Substitutions in a minibinder against a Burkholderiales chemotaxis methylesterase

A glutamate on a target helix, ringed in the starting model by lysine, arginine and methionine side chains of the binder, was the most distinctive residue of the site. The target was the chemotaxis response regulator protein-glutamate methylesterase from Burkholderiales, possibly a single domain of it, and the binder was a 64-residue miniprotein. All structures and effects on binding were computed predictions, not measurements.

Target sequence: MGFRAYIVEDSVTIRDNLKEALKELADVEALGEADTEQEGKDWLLSHAEQWDIAIVDLFLREGSGLNVLEACRRRRPQQKMVVLSNHATREIRWRCAQLGADAVFDKSTEIDALMTWCRREQQRRATAGGVTEPGGAGARSGLH

Starting binder sequence: MSKKERKKAMIKKSRRNLKRLRKDLEEYKRMARISDDAEYYEYQVEKAESDIKFLERLIKRLKQ

The two are predicted to dock like this:
Amino acid sequence: MGFRAYIVEDSVTIRDNLKEALKELADVEALGEADTEQEGKDWLLSHAEQWDIAIVDLFLREGSGLNVLEACRRRRPQQKMVVLSNHATREIRWRCAQLGADAVFDKSTEIDALMTWCRREQQRRATAGGVTEPGGAGARSGLH
Amino acid sequence: MSKKERKKAMIKKSRRNLKRLRKDLEEYKRMARISDDAEYYEYQVEKAESDIKFLERLIKRLKQ
């Protein structure tokens, strides 16, 4: 059974294409989506046992993905927080890591890396018996 | 549908979205120059440019 994802992203075009790509390229099933910080936080916190990965855009029309990261900083080791952002500068990557992100990917250049990361994490869970670091861990592959 | 057919359908969909977004981008750029709400249209320009780059990258990946 592949990863179950939740997407926090306000672009309908991005959400639709990302869901299809995750399924086709990485065997990740989207459970749902939010277009605001508040909706994203509410769903992720109230459904903690249902999702494996949250894919969060930092820039939302209403709110900030940084606040979604912070709200989910303390979570189960199996729950991964991944940022997909237009402006994944070195500073932004560092800030996201401090807020507990497991990986950060540039939306315009790192779609391949996101898909690879998802497949690698699924493999890691299947072979390692689910040993993962708690949220708030340091840099991961893809944070650069 | 086969994996190859699904990928082709995804590429076709992405190309339709690109065509629409490129038209939208040009209109947003025009409005950013003349509108009383330039900040709104500058945001729309940035989002459209980002969406276009995302779709271009996705198409490239799907062809691999």

Binder helix 1 lay along target T13, N17, E20, A21 and that glutamate, E24. Helix 2 covered the target's nonpolar I14, L18, L25 and I111 and reached the neighboring loops. Each mutant was made from, and compared with, the best design up to that point, called the working design. Substitutions always refer to the binder.

R57S/L58H was predicted to bind far worse than the starting design. On helix 2, R57 had rested against target I111 and formed a salt bridge with target D112, while L58 had covered target A21. The mutant could not be placed reliably, so its contacts were unknown. A polar histidine may have suited the small nonpolar alanine poorly, but its effect could not be separated from that of R57S.

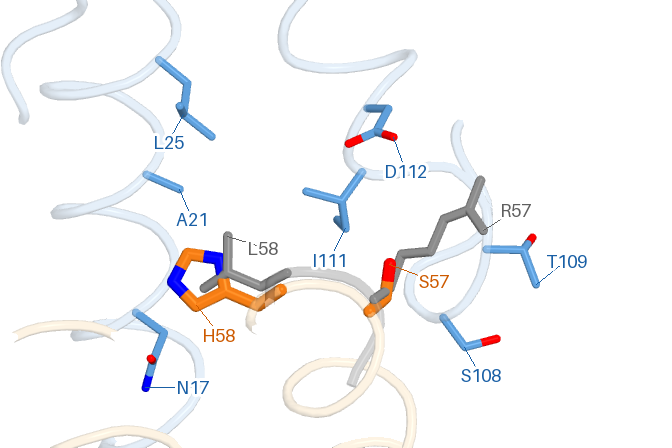
R57S/L58H near target A21, I111 and D112, with old side chains in gray, new ones in orange and target residues in blue. Each close-up shows one of several predicted models, with close polar atoms joined by dashes; a bond that most other predictions lack is treated as absent in the text.

K53S/L55G was predicted to destabilize the complex severely. These helix 2 residues had lain against target S108 and N17, respectively, and no dependable arrangement emerged for the mutant. Both substitutions removed packing surface, and glycine, which favors flexible backbones, may also have weakened the helix.

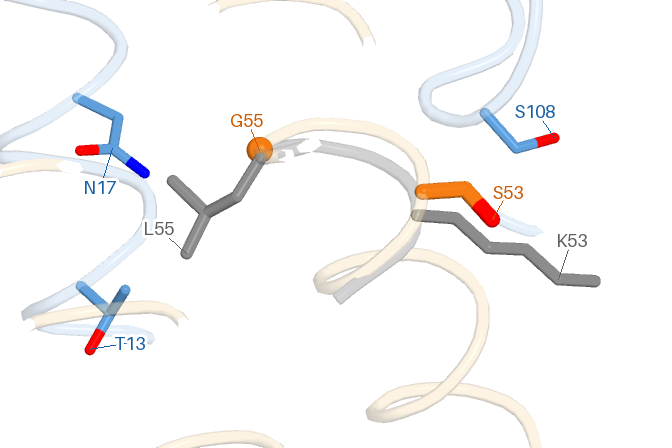
K53S/L55G with target T13, N17 and S108.

The single substitution S14H was predicted to bind much worse. This helix 1 serine had made a hydrogen bond to target N17, and with histidine the binder's placement became uncertain. The ring was probably too large for a position so close to the target helix.

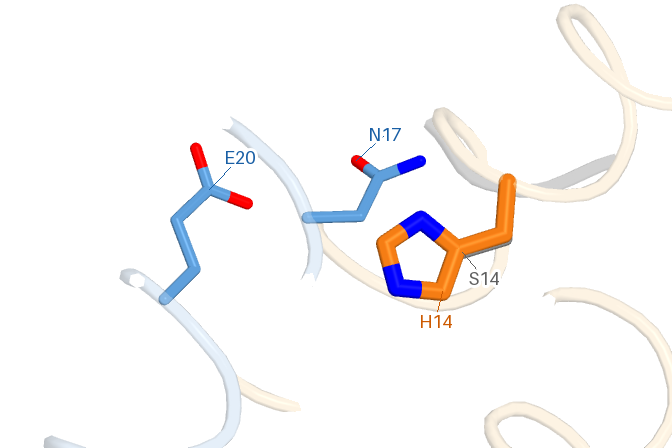
S14H beside target N17 and E20.

D51E was predicted to bind better and became the working design. The helix 2 aspartate had hydrogen-bonded to target S11 and touched target I14. Glutamate kept both interactions and added packing against target S11 and T13, although binder K47 lost its salt bridges to target E9, D10 and D57. Aspartate may have held its charge awkwardly beside the nonpolar isoleucine, a problem that the extra methylene could relieve without sacrificing the hydrogen bond.

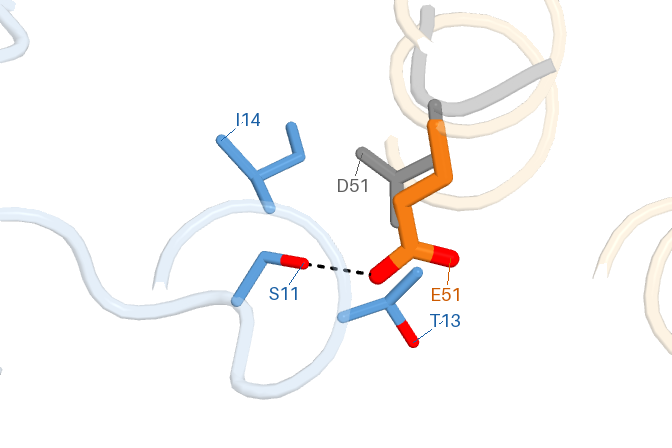
D51E with target S11, T13 and I14.

M10L/N17D left predicted binding about the same and was not kept. On helix 1, leucine retained the methionine's contacts with target E20 and A21 but no longer reached target E24. The new aspartate turned glancing contacts into packing against target T13 and a hydrogen bond to target N17, while binder K13 lost its salt bridge to target E20. Gains and losses may have cancelled.

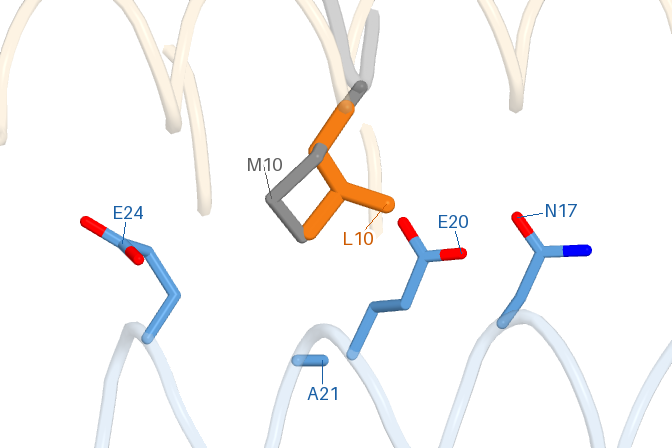
M10L among target N17, E20, A21 and E24.

The K3H/Y43N mutant was predicted to bind worse. Near the start of helix 1, histidine packed against and hydrogen-bonded to target E24, which the lysine had only grazed. On helix 2, asparagine lost the tyrosine's hydrogen bond to target D10 and found no lasting partner, and binder K47 left target S11. The helix 2 losses seemed the likelier cause, although neither substitution was tested alone.

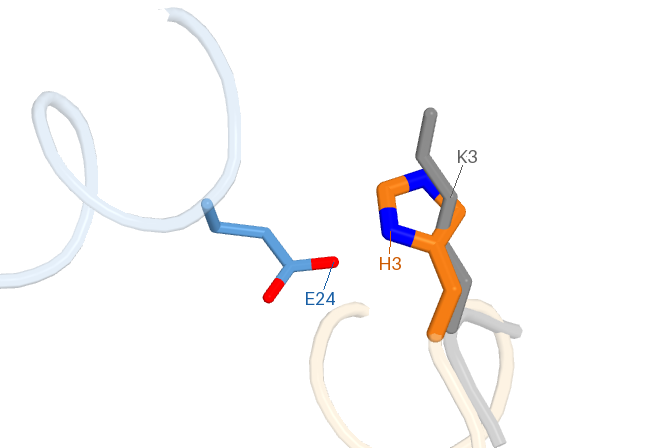
K3H next to target E24.

R6A/R57M was predicted to destabilize the complex. Alanine on helix 1 still touched target E24 but could not replace the arginine's salt bridge. Methionine on helix 2 kept contact with target S108 and I111 and added T109, but gave up the salt bridge to target D112. The extra packing apparently did not make up for removing positive charge opposite an acidic surface, though either substitution could have been responsible.

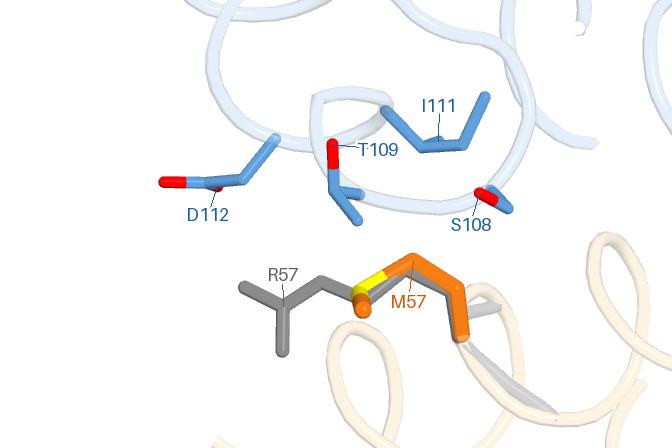
R57M with target S108, T109, I111 and D112.

With M10V/L21T, both on helix 1, the design was predicted to bind worse. Methionine had spanned target E20, A21 and E24, whereas valine reached only E20. Position 21 stayed at the fringe of target T13, and binder L55 lost contact with that threonine. Small gains by binder K13 and N17 did not compensate. Because the earlier leucine had kept target A21 covered, losing that contact may have mattered, as may placing two β-branched residues in a helix.

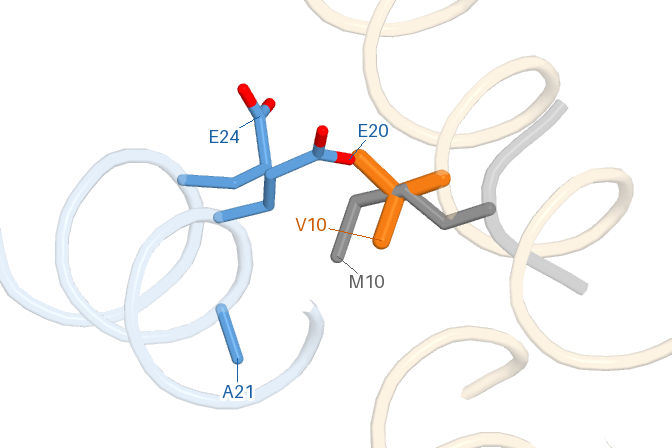
M10V facing target E20, A21 and E24.

R57D made no appreciable difference to predicted binding, and the working design kept its arginine. Aspartate lost the salt bridge to target D112 but retained packing against target S108 and I111, added T109, and hydrogen-bonded to the backbone of target E110 and I111. Those residues begin a helix, where free amide groups suit a short carboxylate. The apparently even trade suggested that this salt bridge was replaceable when other polar contacts took its place.

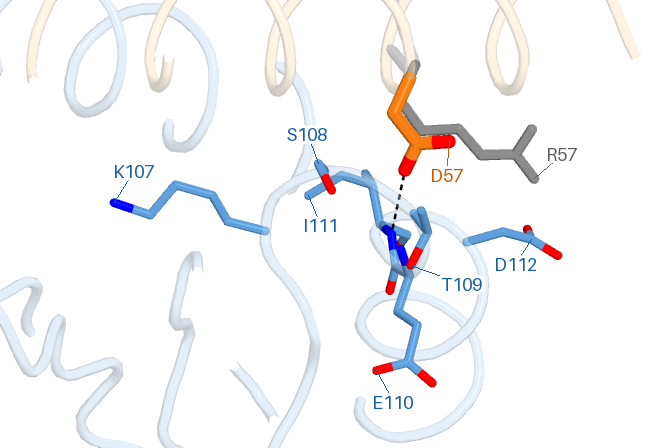
R57D beside the target segment from K107 to D112.

E51F/R61M, on helix 2, was predicted to bind far worse. Phenylalanine lay against target T13, I14 and N17 but could not make the glutamate's hydrogen bond to target S11. Methionine kept the arginine's contacts with target L25 and D112 and added I111 and M115, without the salt bridge to D112. Broader nonpolar contact thus seemed a poor exchange for these polar interactions, although the share of each substitution was unresolved.

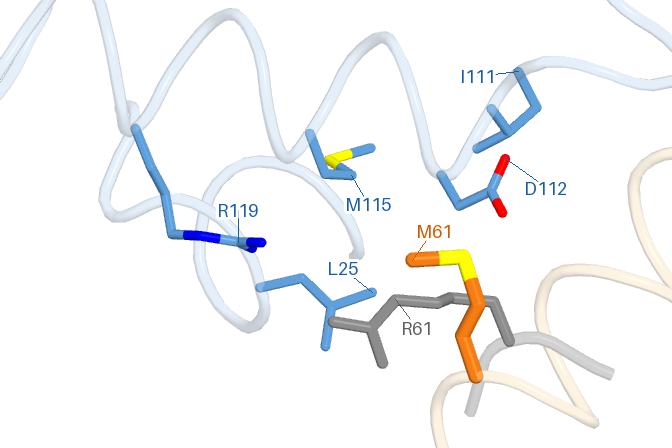
R61M among target L25, I111, D112, M115 and R119.

R20Y was predicted to destabilize the complex. The helix 1 arginine had donated a hydrogen bond to target T13, whereas tyrosine made no persistent contact with the target. Its rigid ring presumably could not follow the path that the flexible arginine took to the threonine.

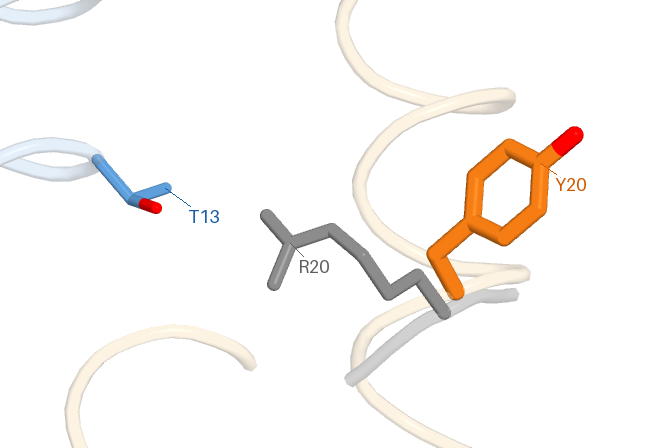
R20Y near target T13.

K7Q/K13R was predicted to bind about as well as the working design and was not adopted. On helix 1, glutamine replaced a marginal lysine contact with packing and a hydrogen bond to target E24, and arginine preserved the salt bridge to target E20. Binder F54 gained contact with target N17, but binder S14 lost its hydrogen bond to that residue, perhaps offsetting the gains.

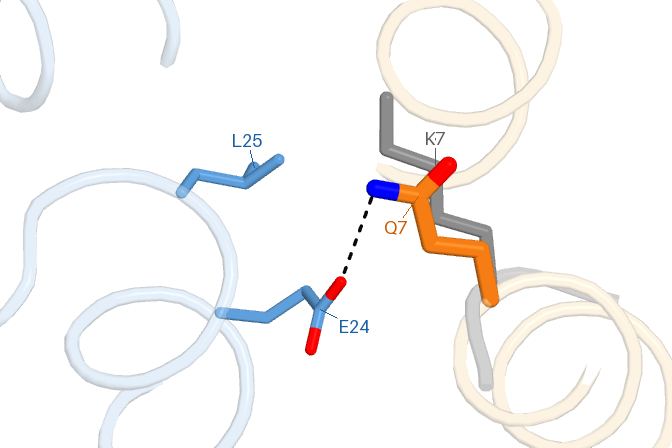
K7Q with target E24 and L25.

For E51S, the predicted stability of the complex was essentially unchanged, and glutamate was retained. Serine kept the hydrogen bond to target S11 and the contact with target I14, but no longer packed against target S11 or T13. Elsewhere, binder Y40 met target R61, and binder Y43 and E46 met target F59. Position 51 therefore appeared to need hydrogen bonding more than length or negative charge.

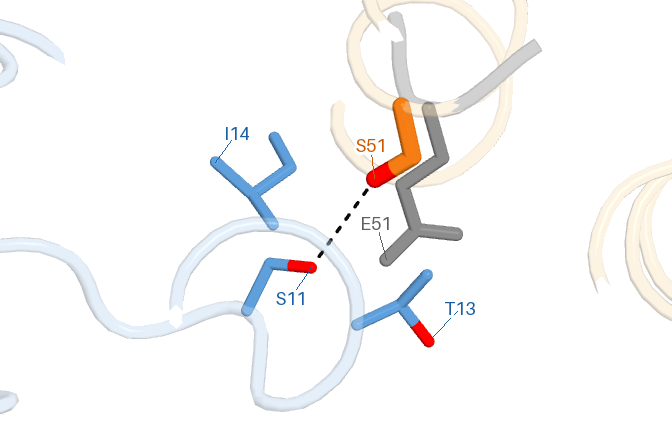
E51S with target S11, T13 and I14.

M10L/F54L was predicted to bind worse. On helix 2, the phenylalanine had sat against target I14, L18 and I111; leucine kept both isoleucines and touched target K107, but lost L18. L10 again fell short of target E24, and binder Y43 lost its hydrogen bond to target D10. Since M10L had been tolerated in another pairing, poorer filling of the hydrophobic patch by L54 was the more plausible cause.

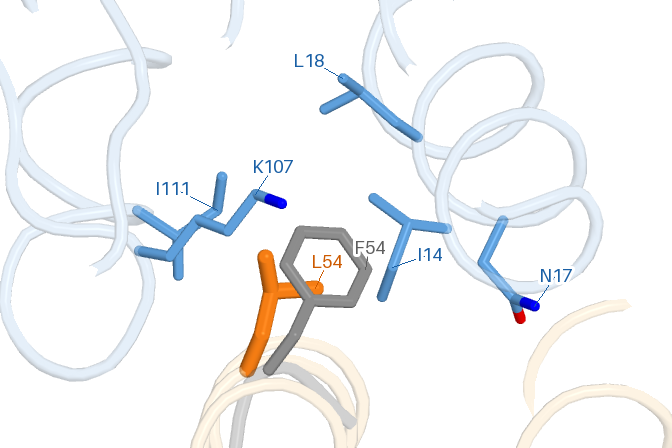
F54L among target I14, L18, K107 and I111.

N17M/F54M was predicted to destabilize the complex greatly. M17 on helix 1 settled against target T13, and M54 touched the same target residues as the phenylalanine, I14, L18 and I111. Elsewhere, binder Y43 lost its hydrogen bond to target D10, and binder E51 and R57 lost packing against target S11 and S108, respectively. The contacts did not readily explain so large an effect, although a flexible chain may have supported the interface less well than a broad, rigid ring.

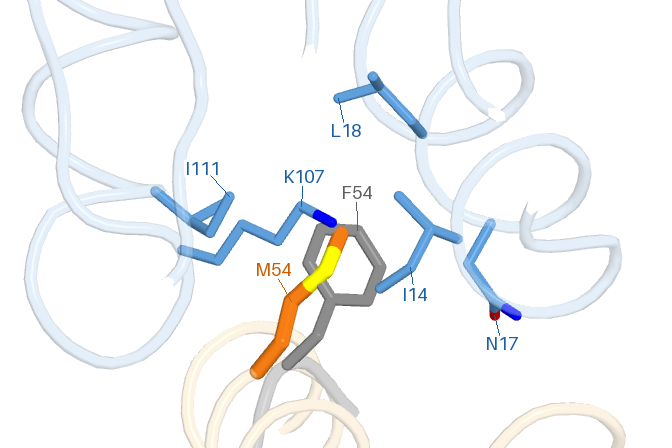
F54M among target I14, L18, K107 and I111.

N17Q/R57D was predicted to stabilize the complex, and both substitutions joined E51 in the working design. The longer glutamine hydrogen-bonded to target N17, which lost its bond to binder S14 and gained contact with binder F54. D57 again exchanged the salt bridge to target D112 for hydrogen bonds to the backbone of target E110 and I111. As R57D alone had been neutral, the gain appeared to come from the glutamine or from the combination.

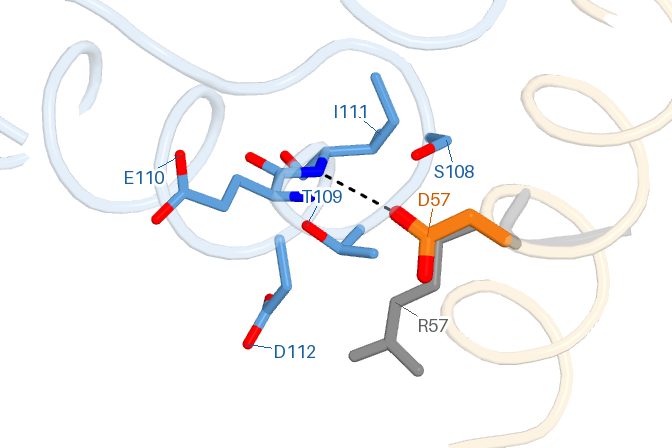
R57D with target S108, T109, E110, I111 and D112.

The S14A/K47F mutant was predicted to bind better and was carried forward. Alanine, like the serine in the working design, only brushed target N17. On helix 2, phenylalanine covered target D10 as well as S11, which the lysine had already touched. Binder L55 and L58 gained contacts with target T13 and N17, respectively, while binder Y43 lost those with target D10 and R61. Ring packing against the loop and alanine's preference for helices could each have contributed.

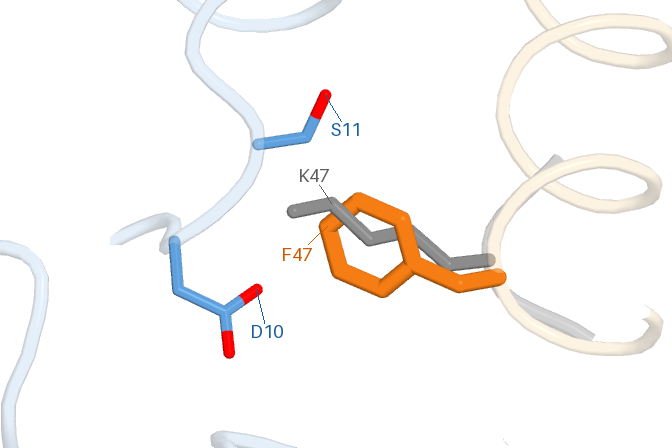
K47F beside target D10 and S11.

E51L was predicted to bind much worse. Leucine touched target T13 and I14 but lost the hydrogen bond to target S11, and the binder shifted on the target. Binder F47 left target D10, binder D57 lost its bond to the target E110 backbone, and binder R61 left target L25. Together with the serine and phenylalanine mutants, this suggested that a polar group at position 51 held helix 2 in register.

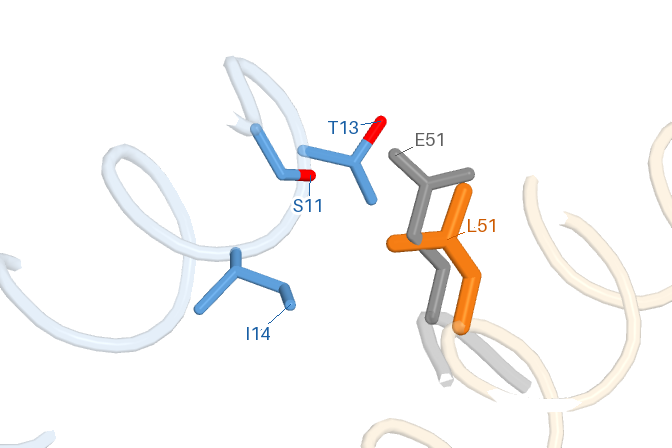
E51L with target S11, T13 and I14.

The reversion Q17N had little effect on predicted binding, so glutamine stayed. Asparagine lay against target T13 instead of hydrogen-bonding to target N17, while binder R20 regained its hydrogen bond to target T13 and binder K13 packed against target E20. In this background the glutamine's bond seemed dispensable, perhaps because its neighbors compensated.

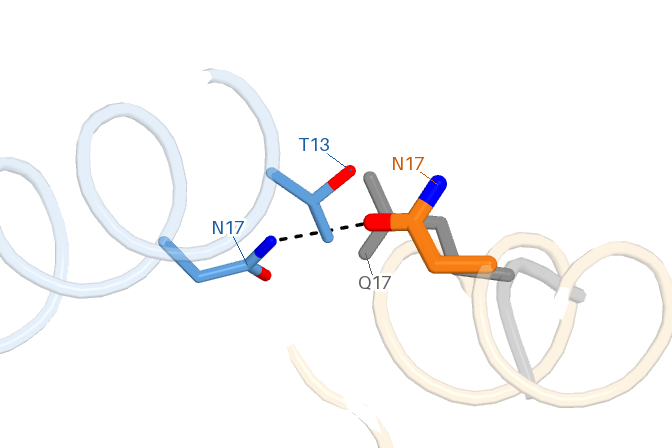
Q17N near target T13 and N17.

The best design overall carried S14A/N17Q/K47F/D51E/R57D and was predicted to bind far better than the starting design, with a confidently modelled interface.

Final binder sequence: MSKKERKKAMIKKARRQLKRLRKDLEEYKRMARISDDAEYYEYQVEFAESEIKFLEDLIKRLKQ

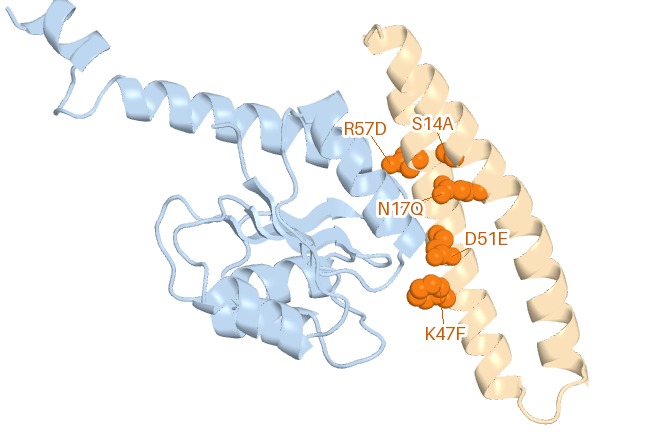
The final complex, with the target in pale blue, the binder in pale orange and side chains that differ from the start as orange spheres.

Against this target, the predictions favored a helix 2 that placed an aromatic ring at position 54 over target I14, L18 and I111, and glutamate or serine at position 51 to hydrogen-bond with target S11. Around these, they favored phenylalanine at 47 over target D10 and S11 together with a small residue at 14, and aspartate at 57 against the backbone of target E110 and I111 together with an amide side chain at 17. The best design also kept binder R6, K13 and R61 paired with target E24, E20 and D112, respectively, a long nonpolar residue at 10 over target A21, and leucines at 55 and 58, although none of these was tested alone. The predictions most clearly disfavored a bulky residue at 14, a nonpolar residue at 51 and tyrosine in place of binder R20. Paired substitutions further argued against removing the ring at 54, shortening position 10 to valine, or placing glycine at 55 or histidine at 58.